Mutants of a nanobody against an Enterocloster core-binding domain protein

The target is a core-binding (CB) domain-containing protein from Enterocloster, and the sequence used may cover just one domain of it. The site is largely helical, with aromatic and aliphatic side chains set among charged ones. The binder is a 118-residue nanobody.

Target sequence: MIKEFVNYISSKEASDDTIKDYQLALNKIESDCNQDLNNISQDTLKEYIHRMKSAGLTLTTVKHRFYILLAYYKWAVASKYIDVNPVEGIMSEVDKWYAMA

Starting nanobody: EVQLQESGGGLVQAGGSLRLSCAASGSISSNSFMGWYRQAPGKQREVVAVIIAGIIFGYVDSVKGRFTISRDNAKNTVYLQMNSLKPEDTAVYYCNVLYDDDGLREEWGKGTLVTVSS

Predicted structure:
């Protein structure tokens, strides 16, 4: 579904750089979680945040990925590809989890 | 360097509406991420809504159906329309931008106070 999302943001006149960045981030997340984006659970995403923090990724990098995920999942729900947005409850807590270190 | 200035806060009765504005000074691309966070007294700052570059919108569920984020790219300004306000919405509201300028950067506004009375 990443290609369908990329086609959607292209139809919204996103720049070539924006399209490239979003596609790279989504492919990276799919690879890092070893799952199709539409099958990723909220618990898997919580574990992914902890792994990125442990690997030394900055909060800014993690937020950038999760904002792109939020856009993807909002589109996927609106397009009826999935029923539930797994990022929704996490976005409010990402800053807190990083501060706990 | 980008600087952010919020405006539009104030005192409002429960059930009322406010529109917050955040103007960015300096150069940011239309593909940056802008958002609104809020911090109530004694609580940690929480995300309210995010607008994603290229006119794509993302909301968190905590304010779904009541708040609307929008952006005017020509003015480098992001807005938060807040409807059906509740006393628990009382907080300082901060504008935030996430942008790439030889690396990812994050900047915050100084905040604007919203007080919702019962």
């Amino acid at each position: 579904m990443i290609k369908e999302f990329v086609n959607y943001i292209s139809s919204k006149e996103a720049s070539d750089d924006t399209i490239k960045d979003y596609q790279l981030a989504l492919n990276k997340i799919e690879s890092d979680c070893n799952q199709d984006l539409n099958n990723i659970s909220q618990d898997t995403l919580k574990e992914y945040i902890h792994r990125m923090k442990s690997a030394g990724l900055t909060l800014t990098t993690v937020k950038h990925r999760f904002y792109i995920l939020l856009a993807y999942y909002k589109w996927a729900v609106a397009s009826k590809y999935i029923d539930v947005n797994p990022v929704e409850g996490i976005m409010s807590e990402v800053d807190k989890w990083y501060a706990m270190a | 360097e980008v600087q952010l200035q919020e405006s539009g806060g104030g005192l409002v009765q429960a059930g009322g509406s406010l529109r917050l504005s955040c103007a960015a000074s300096g150069s940011i691309s239309s593909n940056s991420f802008m958002g609104w966070y809020r911090q109530a007294p004694g609580k940690q700052r929480e995300v309210v809504a995010v607008i994603i570059a290229g006119i794509i919108f993302g909301y968190v569920d905590s304010v779904k159906g009541r708040f609307t984020i929008s952006r005017d790219n020509a003015k480098n300004t992001v807005y938060l329309q807040m409807n059906s306000l509740k006393p628990e919405d009382t907080a300082v509201y901060y504008c935030n931008v996430l942008y790439d300028d030889d690396g990812l950067r994050e900047e915050w506004g100084k905040g604007t106070l919203v007080t919702v009375s019962s």

Numbering runs sequentially along each chain and follows no antibody scheme. All structures and outcomes here come from computational prediction, and none has been measured.

At the start, binder Phe33 in CDR1 lies against target Tyr22, His64, Tyr67 and Ile68. CDR2 reaches target Ile9, Lys12, Ala71 and Lys74, while CDR3 meets target Thr60, Lys63, His64 and Tyr67. The framework adds hydrogen bonds to target Lys63, Tyr67 and Glu88.

1. A53S+N96D+L104V+R105T, spanning CDR2 and CDR3, underperforms the starting design in silico. Binder Leu104 originally rests on target Thr60 and His64, while the other three residues only graze the target. The mutant cannot be placed on the target with confidence, so its contacts offer no explanation and no single substitution can be blamed. The starting design stays.

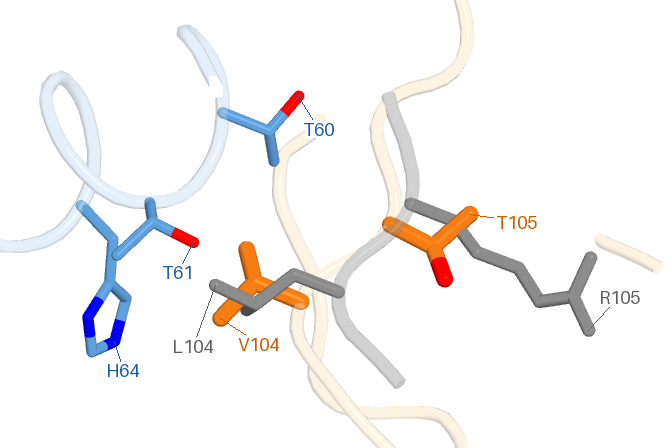
L104V+R105T near target Thr60, Thr61 and His64, with old side chains in gray, new ones in orange and target residues in blue. Dashes in these pictures mark polar contacts in a single prediction; the discussion ignores those that don't recur across predictions.

2. G58F+L98I is predicted to stabilize the complex. In CDR2, Gly58 only brushes target Lys74, whereas Phe58 lays a ring against target Leu70 and Met91. In CDR3, Ile98 keeps target Thr60 and Tyr67 and trades His64 for Lys63. Binder Glu106 also gains a hydrogen bond to target Thr60. Covering nonpolar surface with the new ring is a plausible source of the gain, though the substitutions are not tested separately. Both are carried forward.

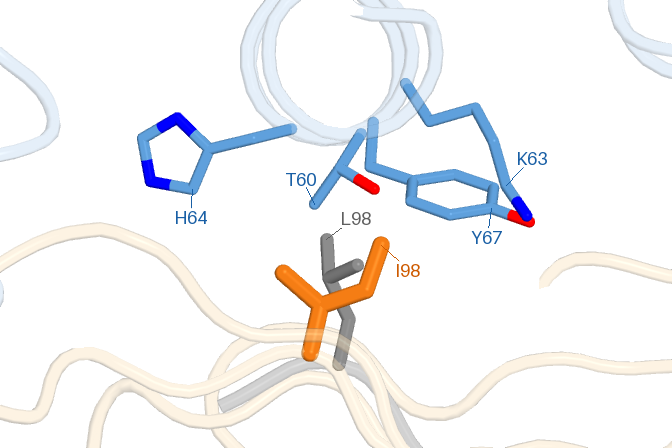
L98I with target Thr60, Lys63, His64 and Tyr67.

3. E106T, in CDR3, is predicted to diminish binding sharply relative to the best design so far. Binder Glu106 forms a salt bridge with target Lys63 and both touches and hydrogen-bonds to target Thr60. The shorter, neutral threonine retains only a faint contact with that residue. As the sole substitution, it suggests that a carboxylate within reach of this lysine and hydroxyl is worth a great deal. Glu106 stays.

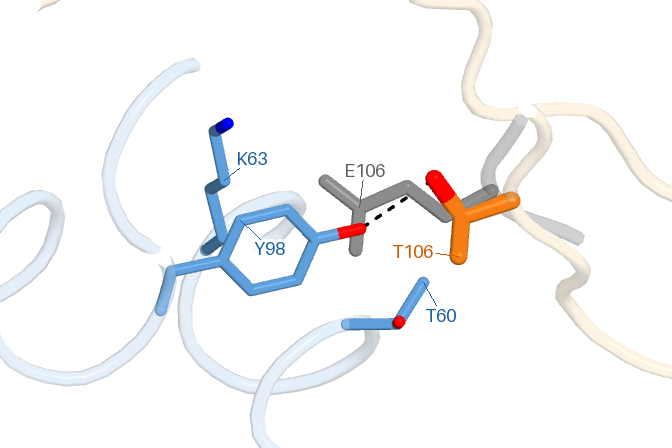
E106T with target Thr60, Lys63 and Tyr98.

4. With N31K+L104T, predicted binding is reduced. In CDR1, Lys31 leans on target Thr18 just as the asparagine does. In CDR3, Leu104 sits against target Thr61 and His64, but Thr104 only skims Thr60 and Thr61. Losing the leucine's nonpolar cover may be the cost, although the added positive charge could also matter. The mutant is dropped.

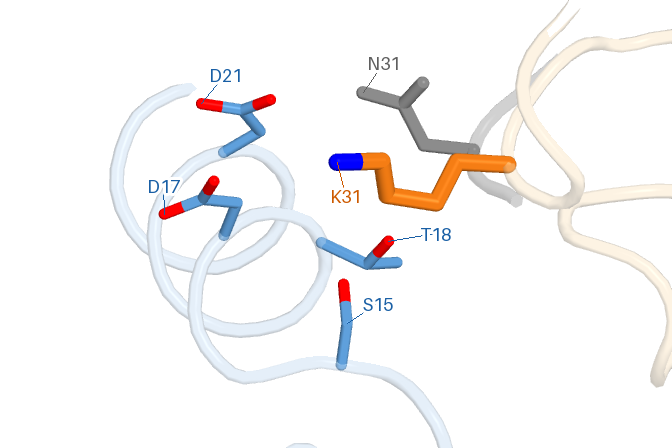
N31K with target Ser15, Asp17, Thr18 and Asp21.

5. F33I, in CDR1, is predicted to boost binding. The isoleucine keeps the phenylalanine's contacts with target His64 and Tyr67 and gives up Tyr22 and Ile68. Other binder residues gain packing: Ile52 on target Ala71, Ile55 on target Ile9, and Ile98 on target His64. The smaller side chain may let the surrounding loops settle more closely onto the helices. Ile33 joins the best design so far.

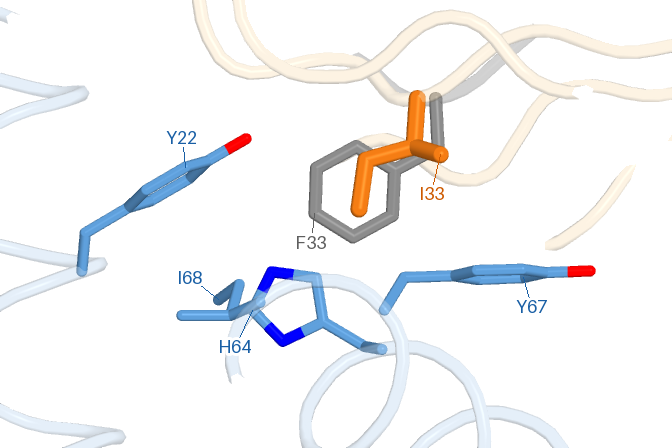
F33I with target Tyr22, His64, Tyr67 and Ile68.

6. I56F+F57T, at adjacent CDR2 positions, outperforms the best design so far in silico. Binder Ile56 contacts target Phe5, Ala71 and Lys74, and Phe56 extends this to Tyr8, Ile9 and Trp75. Binder Thr57 makes a backbone hydrogen bond to target Lys74, which Phe57 scarcely reaches. A broad ring seems well suited to this aromatic-rich patch, but the hydrogen bond may share the credit. Both substitutions are kept.

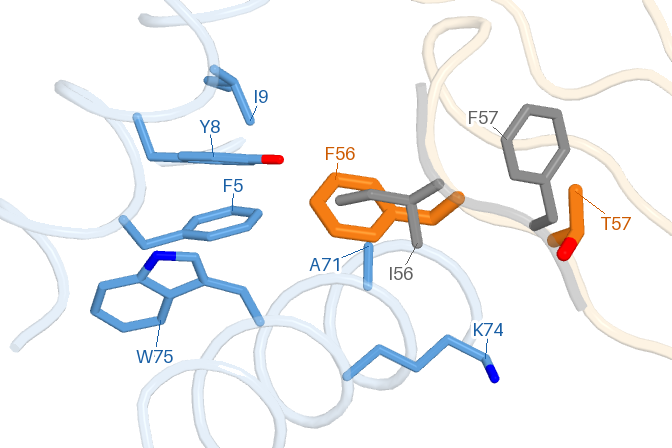
I56F+F57T with target Phe5, Tyr8, Ile9, Ala71, Lys74 and Trp75.

7. F56I+N96P is predicted to destabilize the complex severely. Returning binder position 56 to isoleucine forfeits target Tyr8, Ile9 and Trp75, consistent with the ring being important. In CDR3, Asn96 has only a marginal contact with target Lys63, and Pro96 has no lasting contact at all. Proline also removes a backbone NH and restricts the chain, so it could add a structural cost. Neither substitution is kept.

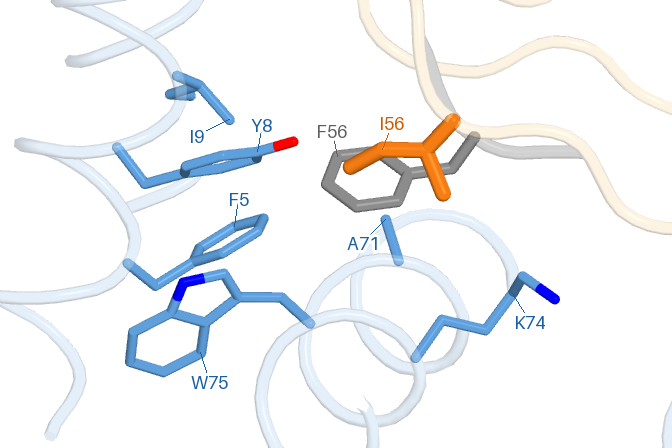
F56I with target Phe5, Tyr8, Ile9, Ala71, Lys74 and Trp75.

8. With A53G+G54E+D100H+D101G, predicted binding is improved. In CDR3, Asp100 holds a negative charge close to target Asp21, whereas His100 packs against that aspartate and hydrogen-bonds to it. In CDR2, Gly53 loosens the alanine's contact with target Tyr22. Binder positions 54 and 101 make no consistent contact before or after. Replacing repulsion with a hydrogen bond is the likeliest explanation, though it is not isolated. All four substitutions go forward.

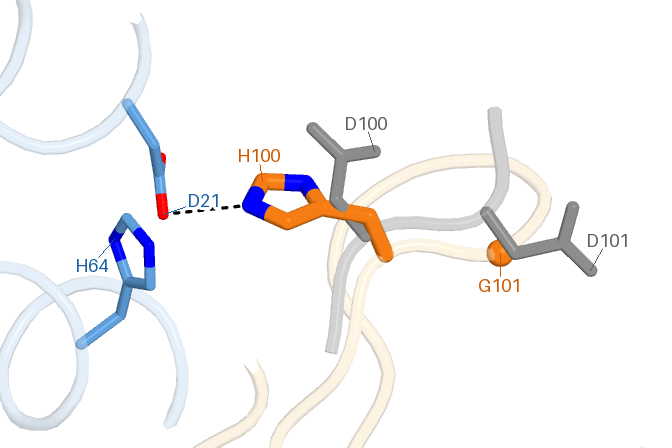
D100H+D101G with target Asp21 and His64.

9. T57Y+F58Y+H100K+E106D is expected to hurt. The polar contacts largely survive: binder Tyr57 keeps the backbone bond to target Lys74, binder Lys100 forms a salt bridge with target Asp21, and binder Asp106 still engages target Thr60 and Lys63. Binder Tyr58, however, holds only target Leu70 and Met91, where Phe58 by now also reaches Tyr67, Glu88 and Ser92. The added hydroxyl may fit poorly, but any of the four substitutions could contribute. None is adopted.

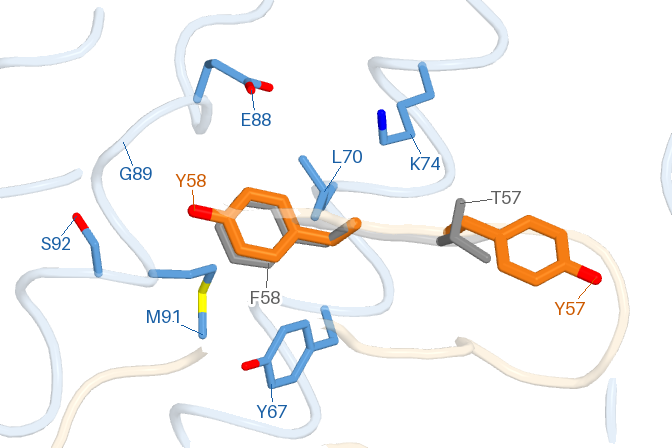
T57Y+F58Y with target Tyr67, Leu70, Lys74, Glu88, Met91 and Ser92.

10. I52S+T57K, both in CDR2, underperforms by a wide margin in silico. Binder Ser52 hydrogen-bonds to target Tyr22 but lacks the isoleucine's packing against Tyr67. Binder Lys57 loses the backbone bond to target Lys74, perhaps because the like charges repel. Binder Phe56 also parts from target Trp75, and binder Lys64 loses its salt bridge to target Glu88. Together these changes suggest a shifted loop that the new hydrogen bonds cannot offset. The best design so far stands.

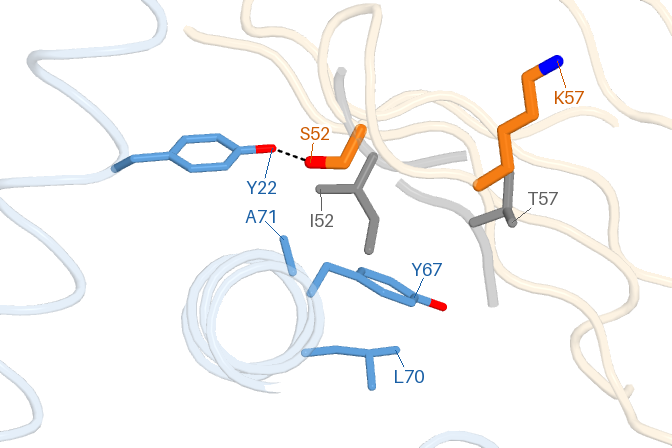
I52S+T57K with target Tyr22, Tyr67, Leu70 and Ala71.

11. G53T+T57V, again in CDR2, is predicted to diminish binding. Binder Thr53 presses on target Tyr22 more than glycine does, and binder Val57 preserves the backbone bond to target Lys74. Binder Phe58 loses touch with target Glu88, but hydrogen bonds appear elsewhere, so the contacts do not clearly explain the result. Gly53 and Thr57 remain.

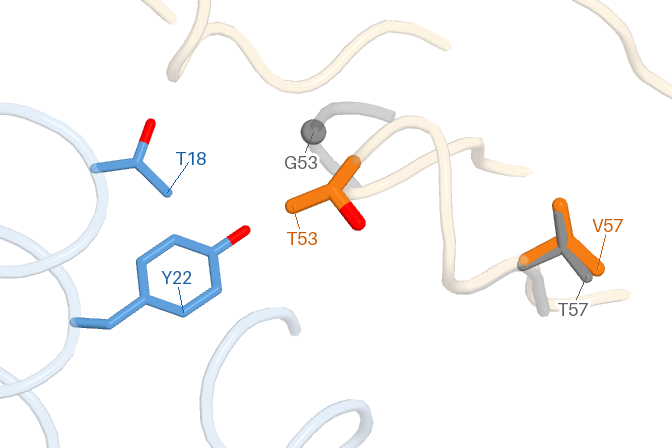
G53T+T57V with target Thr18 and Tyr22.

12. With Y59R, in CDR2, predicted binding is essentially unchanged. Binder Tyr59 makes only glancing contact with target Glu88, and the arginine finds no stable partner, although neighboring binder Val60 picks up target Ser92. A positive charge in the vicinity of a glutamate does not guarantee a salt bridge, and this side chain appears peripheral. Tyr59 is retained.

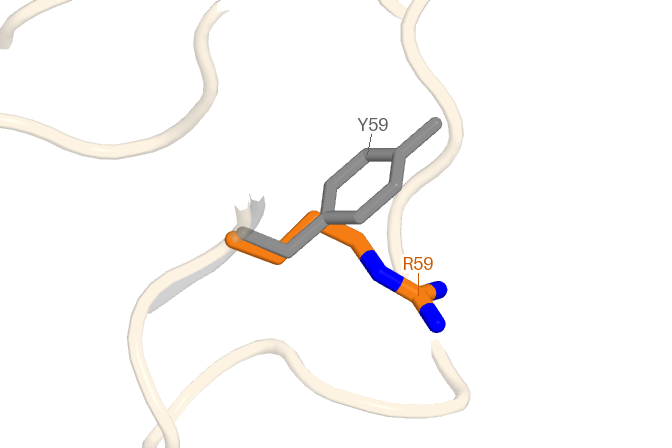
Y59R, with no target residue near enough to be drawn.

13. G53T+L104A is predicted to destabilize the complex. Binder Thr53 again meets target Tyr22, and in CDR3 Ala104 keeps the leucine's contact with target His64 while adding Thr60. Elsewhere there are gains, but binder Ile33 loses target His64 and binder Ile98 loses target Thr60. Both mutants carrying Thr53 fall behind, which hints that bulk there is unhelpful, though each has a second substitution. This mutant is set aside.

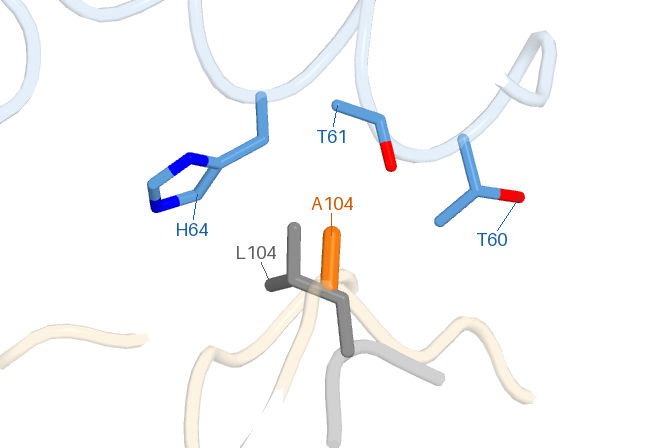
L104A with target Thr60, Thr61 and His64.

14. I52V+H100F is expected to hurt. In CDR2, the smaller Val52 still reaches target Tyr67. In CDR3, Phe100 lies against target Asp21 and His64 but cannot supply the histidine's hydrogen bond. A nonpolar ring beside a carboxylate is probably a poor exchange, and binder Asp61 also comes close to the like-charged target Glu88. The valine's share is unresolved, and neither substitution is kept.

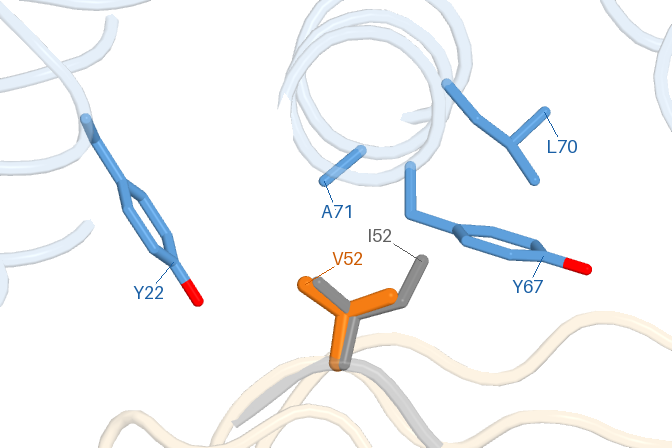
I52V with target Tyr22, Tyr67, Leu70 and Ala71.

15. With I52V+F58H, both in CDR2, predicted binding is reduced. Binder Val52 once more maintains contact with target Tyr67. Binder His58 keeps target Leu70 and Met91 but loses Tyr67, Glu88 and Ser92, just as tyrosine does at this position. The patch seems to prefer a wholly nonpolar ring, although the valine, shared with the previous mutant, may carry its own cost. Ile52 and Phe58 stay.

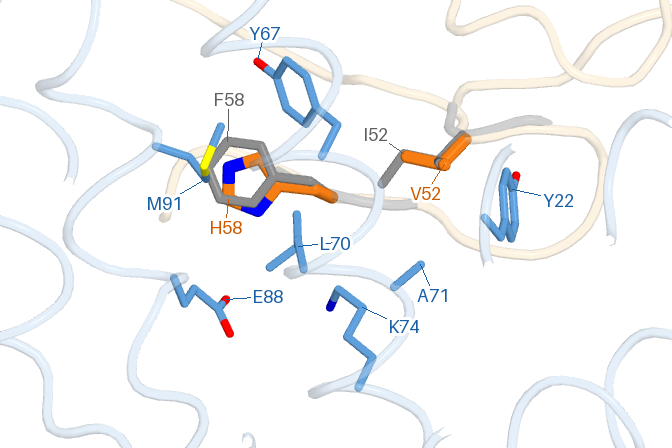
I52V+F58H with target Tyr22, Tyr67, Leu70, Ala71, Lys74, Glu88 and Met91.

16. I33L+F56L underperforms the best design so far in silico. In CDR1, Leu33 holds target Tyr67 but lets go of His64. In CDR2, Leu56 keeps target Ala71 and Lys74 and adds Tyr67 and Leu70, leaving Phe5, Tyr8, Ile9 and Trp75. Like isoleucine, leucine appears unable to span the aromatic patch, and the altered branching at binder position 33 may also count. The mutant is not adopted.

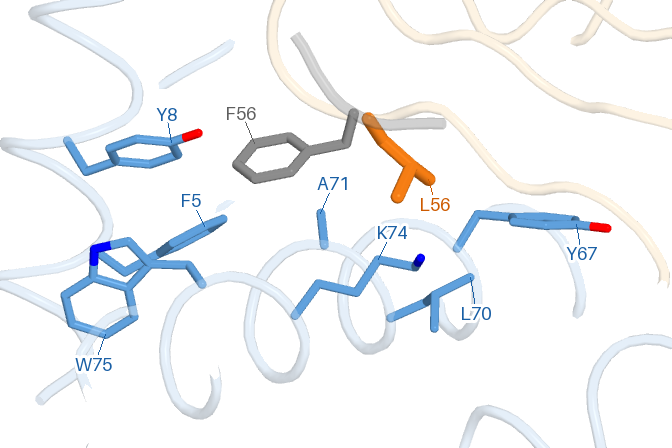
F56L with target Phe5, Tyr8, Tyr67, Leu70, Ala71, Lys74 and Trp75.

The best design overall is mutant 8, which carries F33I+A53G+G54E+I56F+F57T+G58F+L98I+D100H+D101G relative to the start. It far outperforms the starting nanobody in silico, and its interface is predicted with confidence.

Final nanobody: EVQLQESGGGLVQAGGSLRLSCAASGSISSNSIMGWYRQAPGKQREVVAVIIGEIFTFYVDSVKGRFTISRDNAKNTVYLQMNSLKPEDTAVYYCNVIYHGDGLREEWGKGTLVTVSS

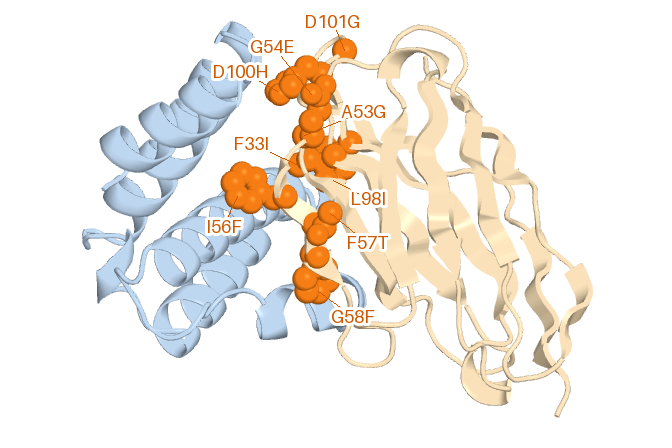
The whole final complex, with the target in pale blue, the binder in pale orange and side chains that differ from the start as orange spheres.

Against this target, the predictions favor a hydrophobic binding face with well-matched polar partners around it. In CDR2, they favor phenylalanine at position 56 for the patch around target Phe5, Tyr8 and Trp75, and another at 58 over target Leu70 and Met91. Around target His64 and Tyr67 they favor aliphatic side chains: binder Ile33, Ile52, Ile98 and Leu104. The preferred polar partners are an acid at binder position 106 for target Lys63 and Thr60, histidine at 100 for target Asp21, and threonine at 57, whose backbone bonds to target Lys74. Of these preferences, only Ile33 and Glu106 rest on single substitutions, and the others are inferred from combined mutants.

The clearest things to avoid are removing the acid at binder position 106 and keeping the bulky phenylalanine at 33. More tentatively, the predictions disfavor aliphatic residues at 56, polar rings at 58, smaller side chains at 52 or 104, threonine at 53, proline at 96, and like charges facing target Asp21 or Lys74.